Researcher: The target is a YcxB-like protein domain-containing protein from Cytobacillus: MELIASLTYIKVVRKIDWNVQKYEEIESEIKLFDEKIIWSEDEIDIQAVFDISFRESKKKLGTLYLHTNRGVYPFYMKDVPKHFIEQYRNLIKK

The starting binder is an antibody Fv: VH: QVQLQESGPGLVKPSQTLSLTCSFSGFPFNLRYLAIGWIRQPSGKGLEWLAHILADDIKGYNPSLKSRLTISKDTSKNQVSLKITSVTAADTAVYFCARVDVLYFSFDSWGQGTLVTVSS VL: DIQMTQSTSSLSASVGDRVTITCRASQSIHVMINWYQQKPGKAVKLLIYWNDELQSGVPSRFSGSGSGTDYTLTISSLQQEDFATYFCQQGLQFPNTFGQGTKLEIK

This is the structural model for those sequences.
């Protein structure tokens, strides 16, 4: 299983400190392999992914969407993921 | 032109199984991101998604009803069927079938609906 | 489950008015929202998908916007044929849930 591309995305986590809820942004990675896409503690087979799309935001982070047979997975990111999407599309052509 | 049409029994007695058929035409049902889904609407109320089935037989069910639902297809007839077991008065509704674009889970073409009444 | 709430159940307006219909999700839906029109005795019609993409054959006076949990459908200049019930629906997670509907009535 070969790593083809990776992206850094922003994950918002809720933390409880004493009696106060806080929301923190942490960086994580989404990785494209020849047979799977893997992120955090989750993975999905390439064959279960219908498409990958990206929507820019005027104010802050854009969103990459994995459209899958298990639902849609959103990933916030600072950069437009052109290379990642191109690599995915090249991969499914074969 | 995409067309979908529901057919059903009209009247069903409590505890019986409700069977519905969606006949569709005007598009090939072979794309991996297209599905046929079922949605219902009790009189004067909102819409509730029930189930969908993709061309490669991948299925989704509303979790609150999953134990009572079975969706299936017959590709040779361009038909999708839904069964709901152990019906009660709460299952009285207009039942719609629709084409689903699973990229957005949007119901982009709907049938006219068929009324099913559950009554003694 | 993600609840979709349309706080206004009925809205009165006149032809030519600009109308907004709101929808709130119980958690962020990442602009995965669709909007539908329902008229009595007619098939339900998709208007807007993916927040702001206009479905083919739908007049450009319909538009969608929003982010996070708060979304709106806008009709820029109301026409006689636009009197109907409008539903929002989230496309992010199963079950794909609908709002309760907003009935748009002639004033």
């Amino acid at each position: 299983m070969e790593l083809i591309a990776s992206l850094t995305y922003i994950k918002v986590v809720r933390k409880i400190d004493w009696n106060v809820q806080k929301y923190e942004e942490i960086e994580s990675e989404i990785k494209l392999f020849d047979e799977k896409i893997i992120w955090s503690e989750d993975e999905i087979d390439i064959q279960a992914v219908f498409d990958i799309s990206f929507r820019e935001s005027k104010k802050k982070l854009g969103t990459l969407y994995l459209h899958t047979n298990r639902g849609v997975y959103p990933f916030y990111m600072k950069d437009v993921p052109k290379h990642f999407i191109e690599q995915y599309r090249n991969l499914i052509k074969k | 032109q995409v067309q979908l049409q529901e057919s059903g029994p009209g009247l069903v007695k409590p505890s019986q199984t409700l069977s519905l058929t969606c006949s569709f035409s005007g598009f090939p049902f072979n794309l991996r991101y297209l599905a046929i889904g079922w949605i219902r609407q009790p009189s004067g109320k909102g819409l509730e998604w029930l189930a969908h089935i993709l061309a490669d037989d991948i299925k989704g069910y509303n979790p609150s009803l999953k134990s009572r639902l079975t969706i299936s297809k017959d590709t040779s007839k361009n038909q999708v069927s839904l069964k709901i077991t152990s019906v009660t008065a709460a299952d009285t509704a207009v039942y719609f079938c629709a084409r689903v674009d699973v990229l957005y889970f949007s119901f982009d073409s709907w049938g006219q609906g068929t009324l099913v009444t559950v009554s003694s | 489950d993600i609840q979709m709430t349309q706080s206004t159940s009925s809205l009165s307006a006149s032809v030519g008015d600009r109308v907004t219909i709101t929808c709130r999700a119980s958690q962020s839906i990442h602009v995965m929202i669709n909007w539908y029109q329902q008229k009595p005795g007619k098939a339900v019609k998709l208007l807007i998908y993916w927040n702001d993409e206009l479905q083919s054959g739908v007049p450009s006076r319909f538009s969608g916007s929003g982010s996070g949990t708060d979304y709106t459908l806008t009709i820029s200049s109301l026409q006689q044929e636009d009197f109907a019930t409008y539903f929002c629906q989230q496309g992010l997670q199963f079950p794909n849930t609908f709002g309760q509907g907003t009935k748009l009535e002639i004033k």

Where do they meet?

Modeller: Mostly on the target's strands and loops. Numbering each chain sequentially, the heavy chain sits over target F50 and H67, and the light chain over target R55, Y65 and the stretch from R70 to Y76. All structures and outcomes here are computed, with no experimental confirmation. Each variant is compared with the template, the best design so far.

Researcher: Is the heavy L103E variant predicted to bind less or more avidly than the template?

Modeller: Far less avidly. This CDR-H3 leucine rests against target F50 and H67, with a backbone hydrogen bond to H67. Glutamate yields no reliable pose, perhaps because a charge is costly to bury there.

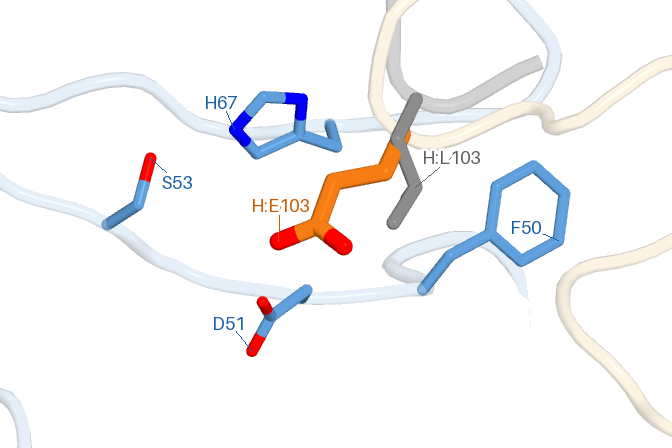
Heavy L103E, with the old side chain gray, the new one orange, and target F50, D51, S53 and H67 blue. Here and below, any dashes link polar atoms that lie close in one sampled model; a bond that most other predictions lack is treated as absent in the text.

Researcher: Characterise the predicted outcome of heavy R32L.

Modeller: Greatly impaired binding. In CDR-H1, the arginine hydrogen-bonds to the backbone of target Q47 and V49 and lies against F50. A leucine side chain cannot donate those bonds, which may be why the binder's placement becomes uncertain.

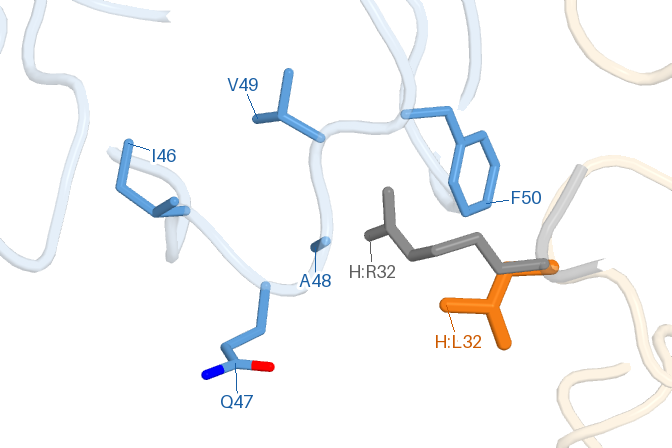
Heavy R32L beside target Q47, V49 and F50.

Researcher: Does heavy R32W enhance predicted binding?

Modeller: No, it reduces it sharply, and no dependable pose emerges. Tryptophan offers a broad ring, but presumably cannot reproduce arginine's flexible reach to two backbone sites.

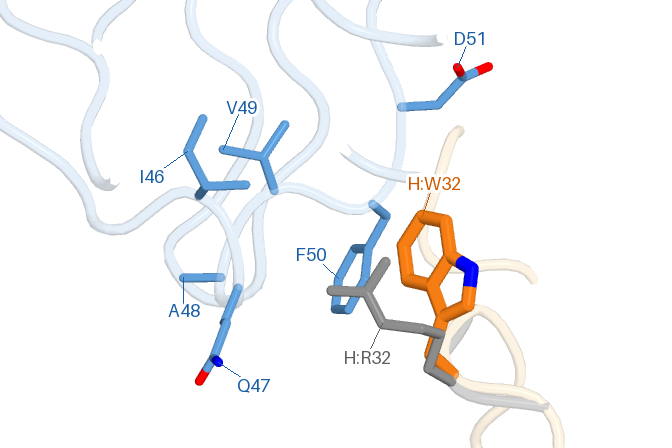
Heavy R32W laid onto the template's pose, near target Q47, V49 and F50.

Researcher: Does heavy F105W impair modelled binding?

Modeller: No, it improves it greatly. The CDR-H3 phenylalanine only grazes target T68, whereas tryptophan settles against target N69. The larger ring probably closes a gap beside that loop. This variant becomes the template.

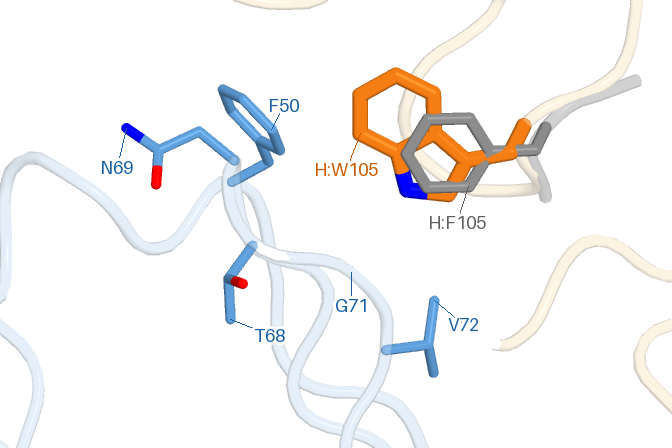
Heavy F105W with target T68, N69 and G71.

Researcher: Should we expect light F94T to bind less or more avidly?

Modeller: Much less avidly, by prediction. The CDR-L3 phenylalanine leans on target R70, while threonine makes no lasting contact. Light E53 gains a salt bridge to target R55, but that apparently cannot make up for the missing ring.

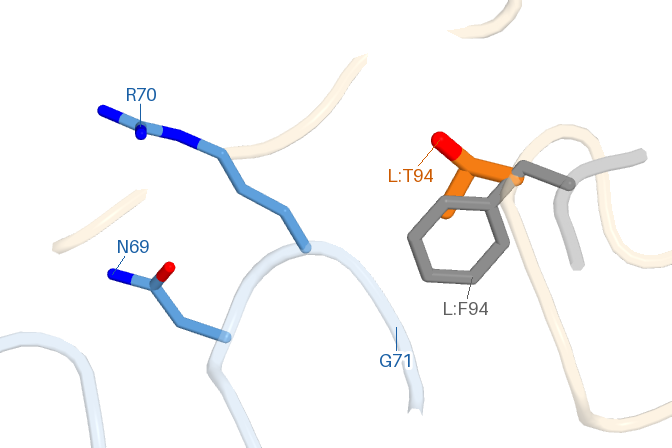
Light F94T near target N69, R70 and G71.

Researcher: What is the computed outcome of heavy R32V?

Modeller: Impaired binding. Valine loses the hydrogen bonds to target Q47 and V49 and scarcely reaches F50. Together with leucine and tryptophan, it suggests that hydrophobic surface, small or large, is no substitute for arginine's polar tip.

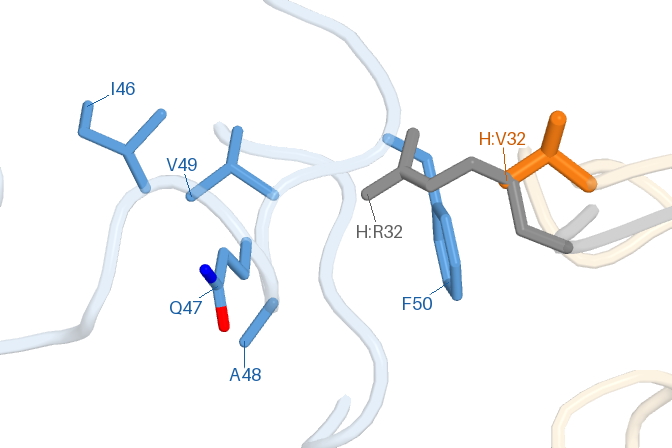
Heavy R32V alongside target Q47, V49 and F50.

Researcher: Does light H30K enhance binding in the prediction?

Modeller: No, it reduces it severely. This CDR-L1 histidine fits against target P74 and Y76, hydrogen-bonds to Y76, and has a backbone hydrogen bond with target Y65. Lysine gives no trustworthy pose, so a flexible, charged chain seems a poor stand-in for the ring.

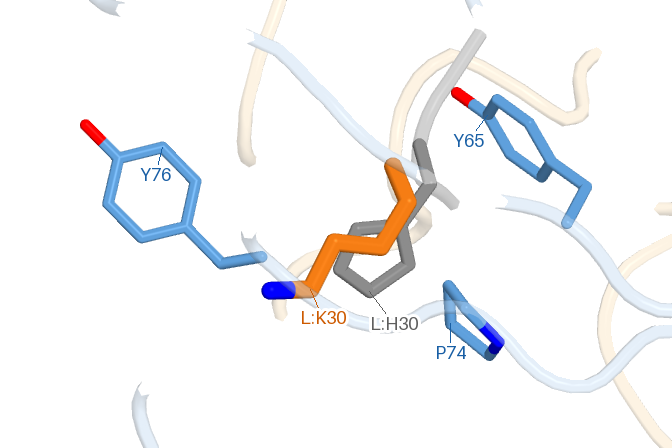
Light H30K with target Y65, P74 and Y76.

Researcher: Is heavy L54F expected to impair binding?

Modeller: Yes, strongly. Both leucine and phenylalanine at this CDR-H2 position touch target F50, so the contacts do not explain the drop.

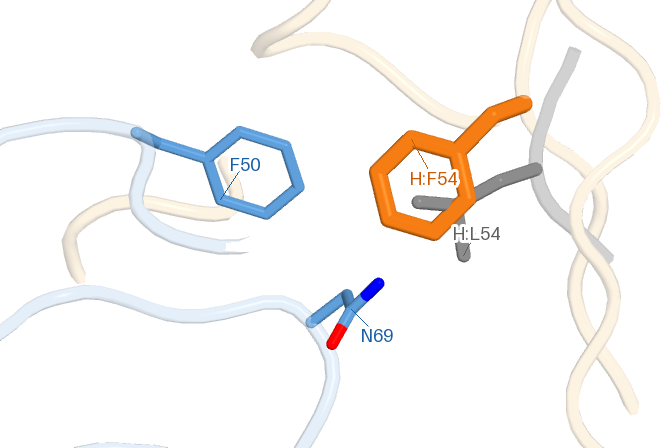
Heavy L54F beside target F50 and N69.

Researcher: Is light H30I modelled as binding less or more avidly?

Modeller: Far less avidly, with no convincing pose. Isoleucine is hydrophobic, but its side chain cannot hydrogen-bond to target Y76. Since lysine also fares badly, the site probably favours a flat shape and hydrogen bonding together.

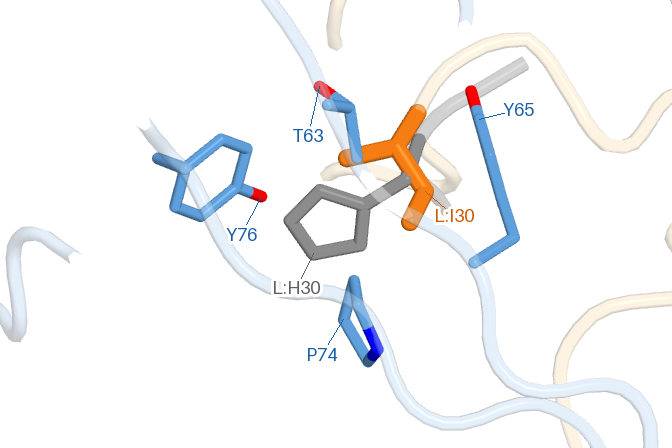
Light H30I near target T63, Y65, P74 and Y76.

Researcher: Describe the predicted effect of heavy L103F.

Modeller: Impaired binding. Phenylalanine keeps leucine's packing and backbone hydrogen bond with target H67, and also presses on target D51. Crowding that carboxylate with a nonpolar ring may cost more than the added contact returns.

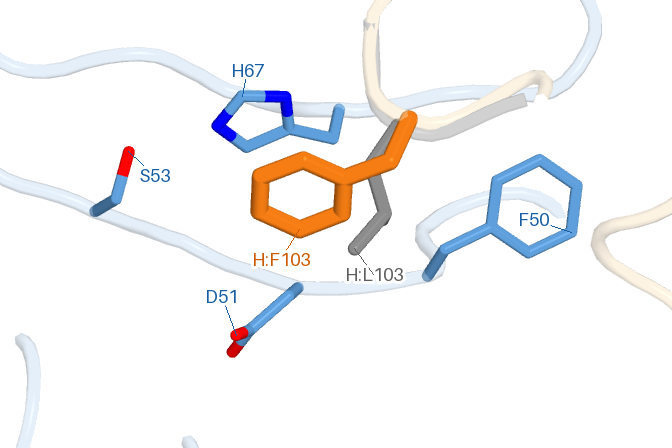
Heavy L103F with target F50, D51 and H67.

Researcher: Does light V31E enhance computed binding?

Modeller: Yes, it enhances it. Valine in CDR-L1 simply rests against target R55, whereas glutamate forms a salt bridge with it. The complementary charge is the likely benefit, even with light D52 already paired to that arginine. The replacement joins heavy F105W in the template.

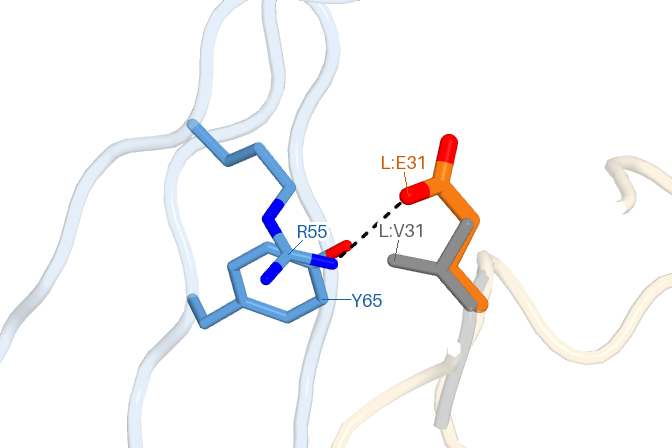
Light V31E beside target R55 and Y65.

Researcher: Does heavy L103Y impair predicted binding?

Modeller: Yes, it is impaired. Tyrosine retains the contacts with target H67 and adds packing and a hydrogen bond to target D51, but heavy R32 loses its bond to the target V49 backbone. As phenylalanine also falls short, aromatic bulk may be the shared problem.

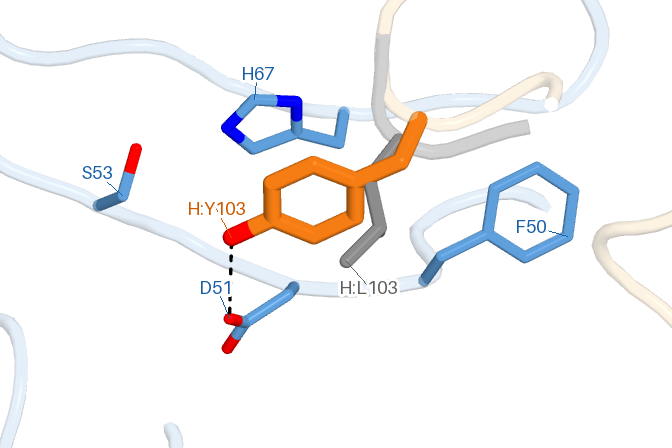
Heavy L103Y near target F50, D51 and H67.

Researcher: Does light L92M bind less or more avidly in the model?

Modeller: Less avidly. The backbone-to-backbone hydrogen bond from this CDR-L3 position to target V72 survives, but leucine's packing against V72 and P74 disappears. Heavy I58 also loses contact with target N69, and light F94 with target G71. Leucine's branched shape seems to fit where methionine's unbranched chain does not.

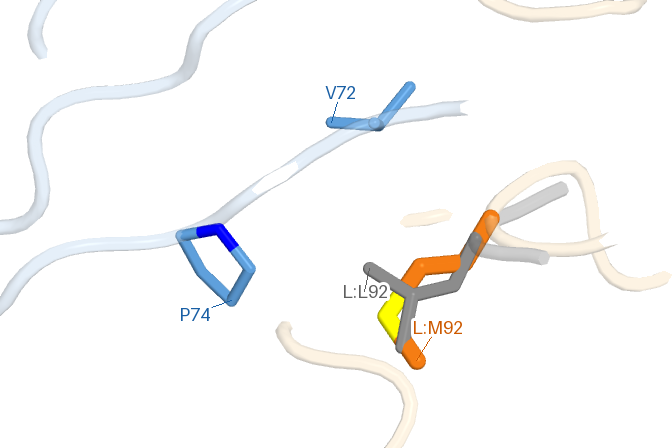
Light L92M with target V72 and P74.

Researcher: Characterise the modelled outcome of heavy V102G.

Modeller: Improved binding. The CDR-H3 valine sits against target F50, while glycine only brushes F50 and T68. Elsewhere, heavy Y104 gains contact with target H67, and heavy L54 meets target N69 as heavy I58 leaves it. Removing the side chain may let neighbouring residues settle closer. The template takes on this replacement.

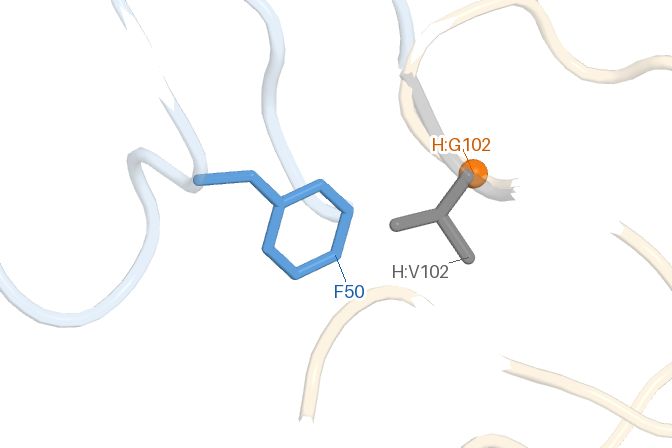
Heavy V102G beside target F50.

Researcher: Is heavy Y33P predicted to enhance binding?

Modeller: No, it is essentially unaltered. Proline in CDR-H1 contacts target F50 as tyrosine does, although heavy L54 loses touch with target N69. The aromatic ring appears dispensable, but with no clear gain the template keeps tyrosine.

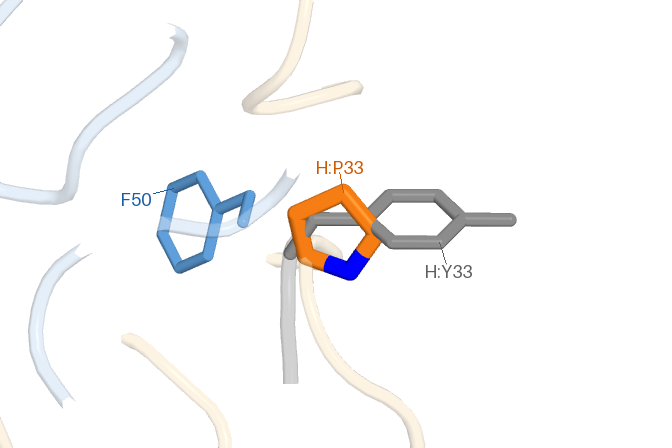
Heavy Y33P next to target F50.

Researcher: Which design ranks best overall?

Modeller: The one carrying heavy F105W, heavy V102G and light V31E: VH: QVQLQESGPGLVKPSQTLSLTCSFSGFPFNLRYLAIGWIRQPSGKGLEWLAHILADDIKGYNPSLKSRLTISKDTSKNQVSLKITSVTAADTAVYFCARVDGLYWSFDSWGQGTLVTVSS VL: DIQMTQSTSSLSASVGDRVTITCRASQSIHEMINWYQQKPGKAVKLLIYWNDELQSGVPSRFSGSGSGTDYTLTISSLQQEDFATYFCQQGLQFPNTFGQGTKLEIK

It is predicted to bind far better than the start, with a confidently modelled interface in which heavy W105 also hydrogen-bonds to the backbone of target T68.

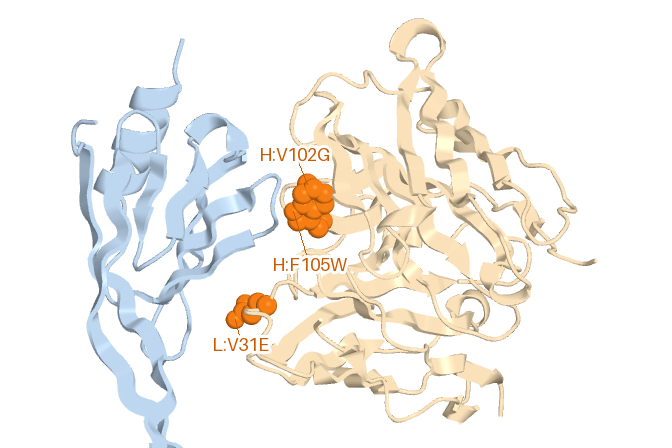
The whole final complex, with the target pale blue, the binder pale orange, and side chains that differ from the start as orange spheres.

Researcher: What does this target want from a binder?

Modeller: On the heavy chain, the predictions favour arginine at 32 to reach the backbone of target Q47 and V49, leucines at 54 and 103 against target F50 and H67, and tryptophan at 105 beside target T68 and N69. Glycine is preferred to valine at 102, and 33 accepts tyrosine or proline.

On the light chain, they favour histidine at 30 against target P74 and Y76, leucine at 92 on target V72 and P74, and phenylalanine at 94 over target R70 and G71. Target R55 suits acidic partners, with light E31 joining D52 and E53. Light M32 and W50 cover target Y65, though no variant tests them.

The predictions argue against trading heavy R32 for a hydrophobic residue, giving up the rings at light 30 and 94, and placing methionine at light 92, glutamate at heavy 103, or aromatic bulk at heavy 54 or 103. At heavy 103 in particular, extra contacts come with weaker predicted binding, so fit seems to matter more than reach.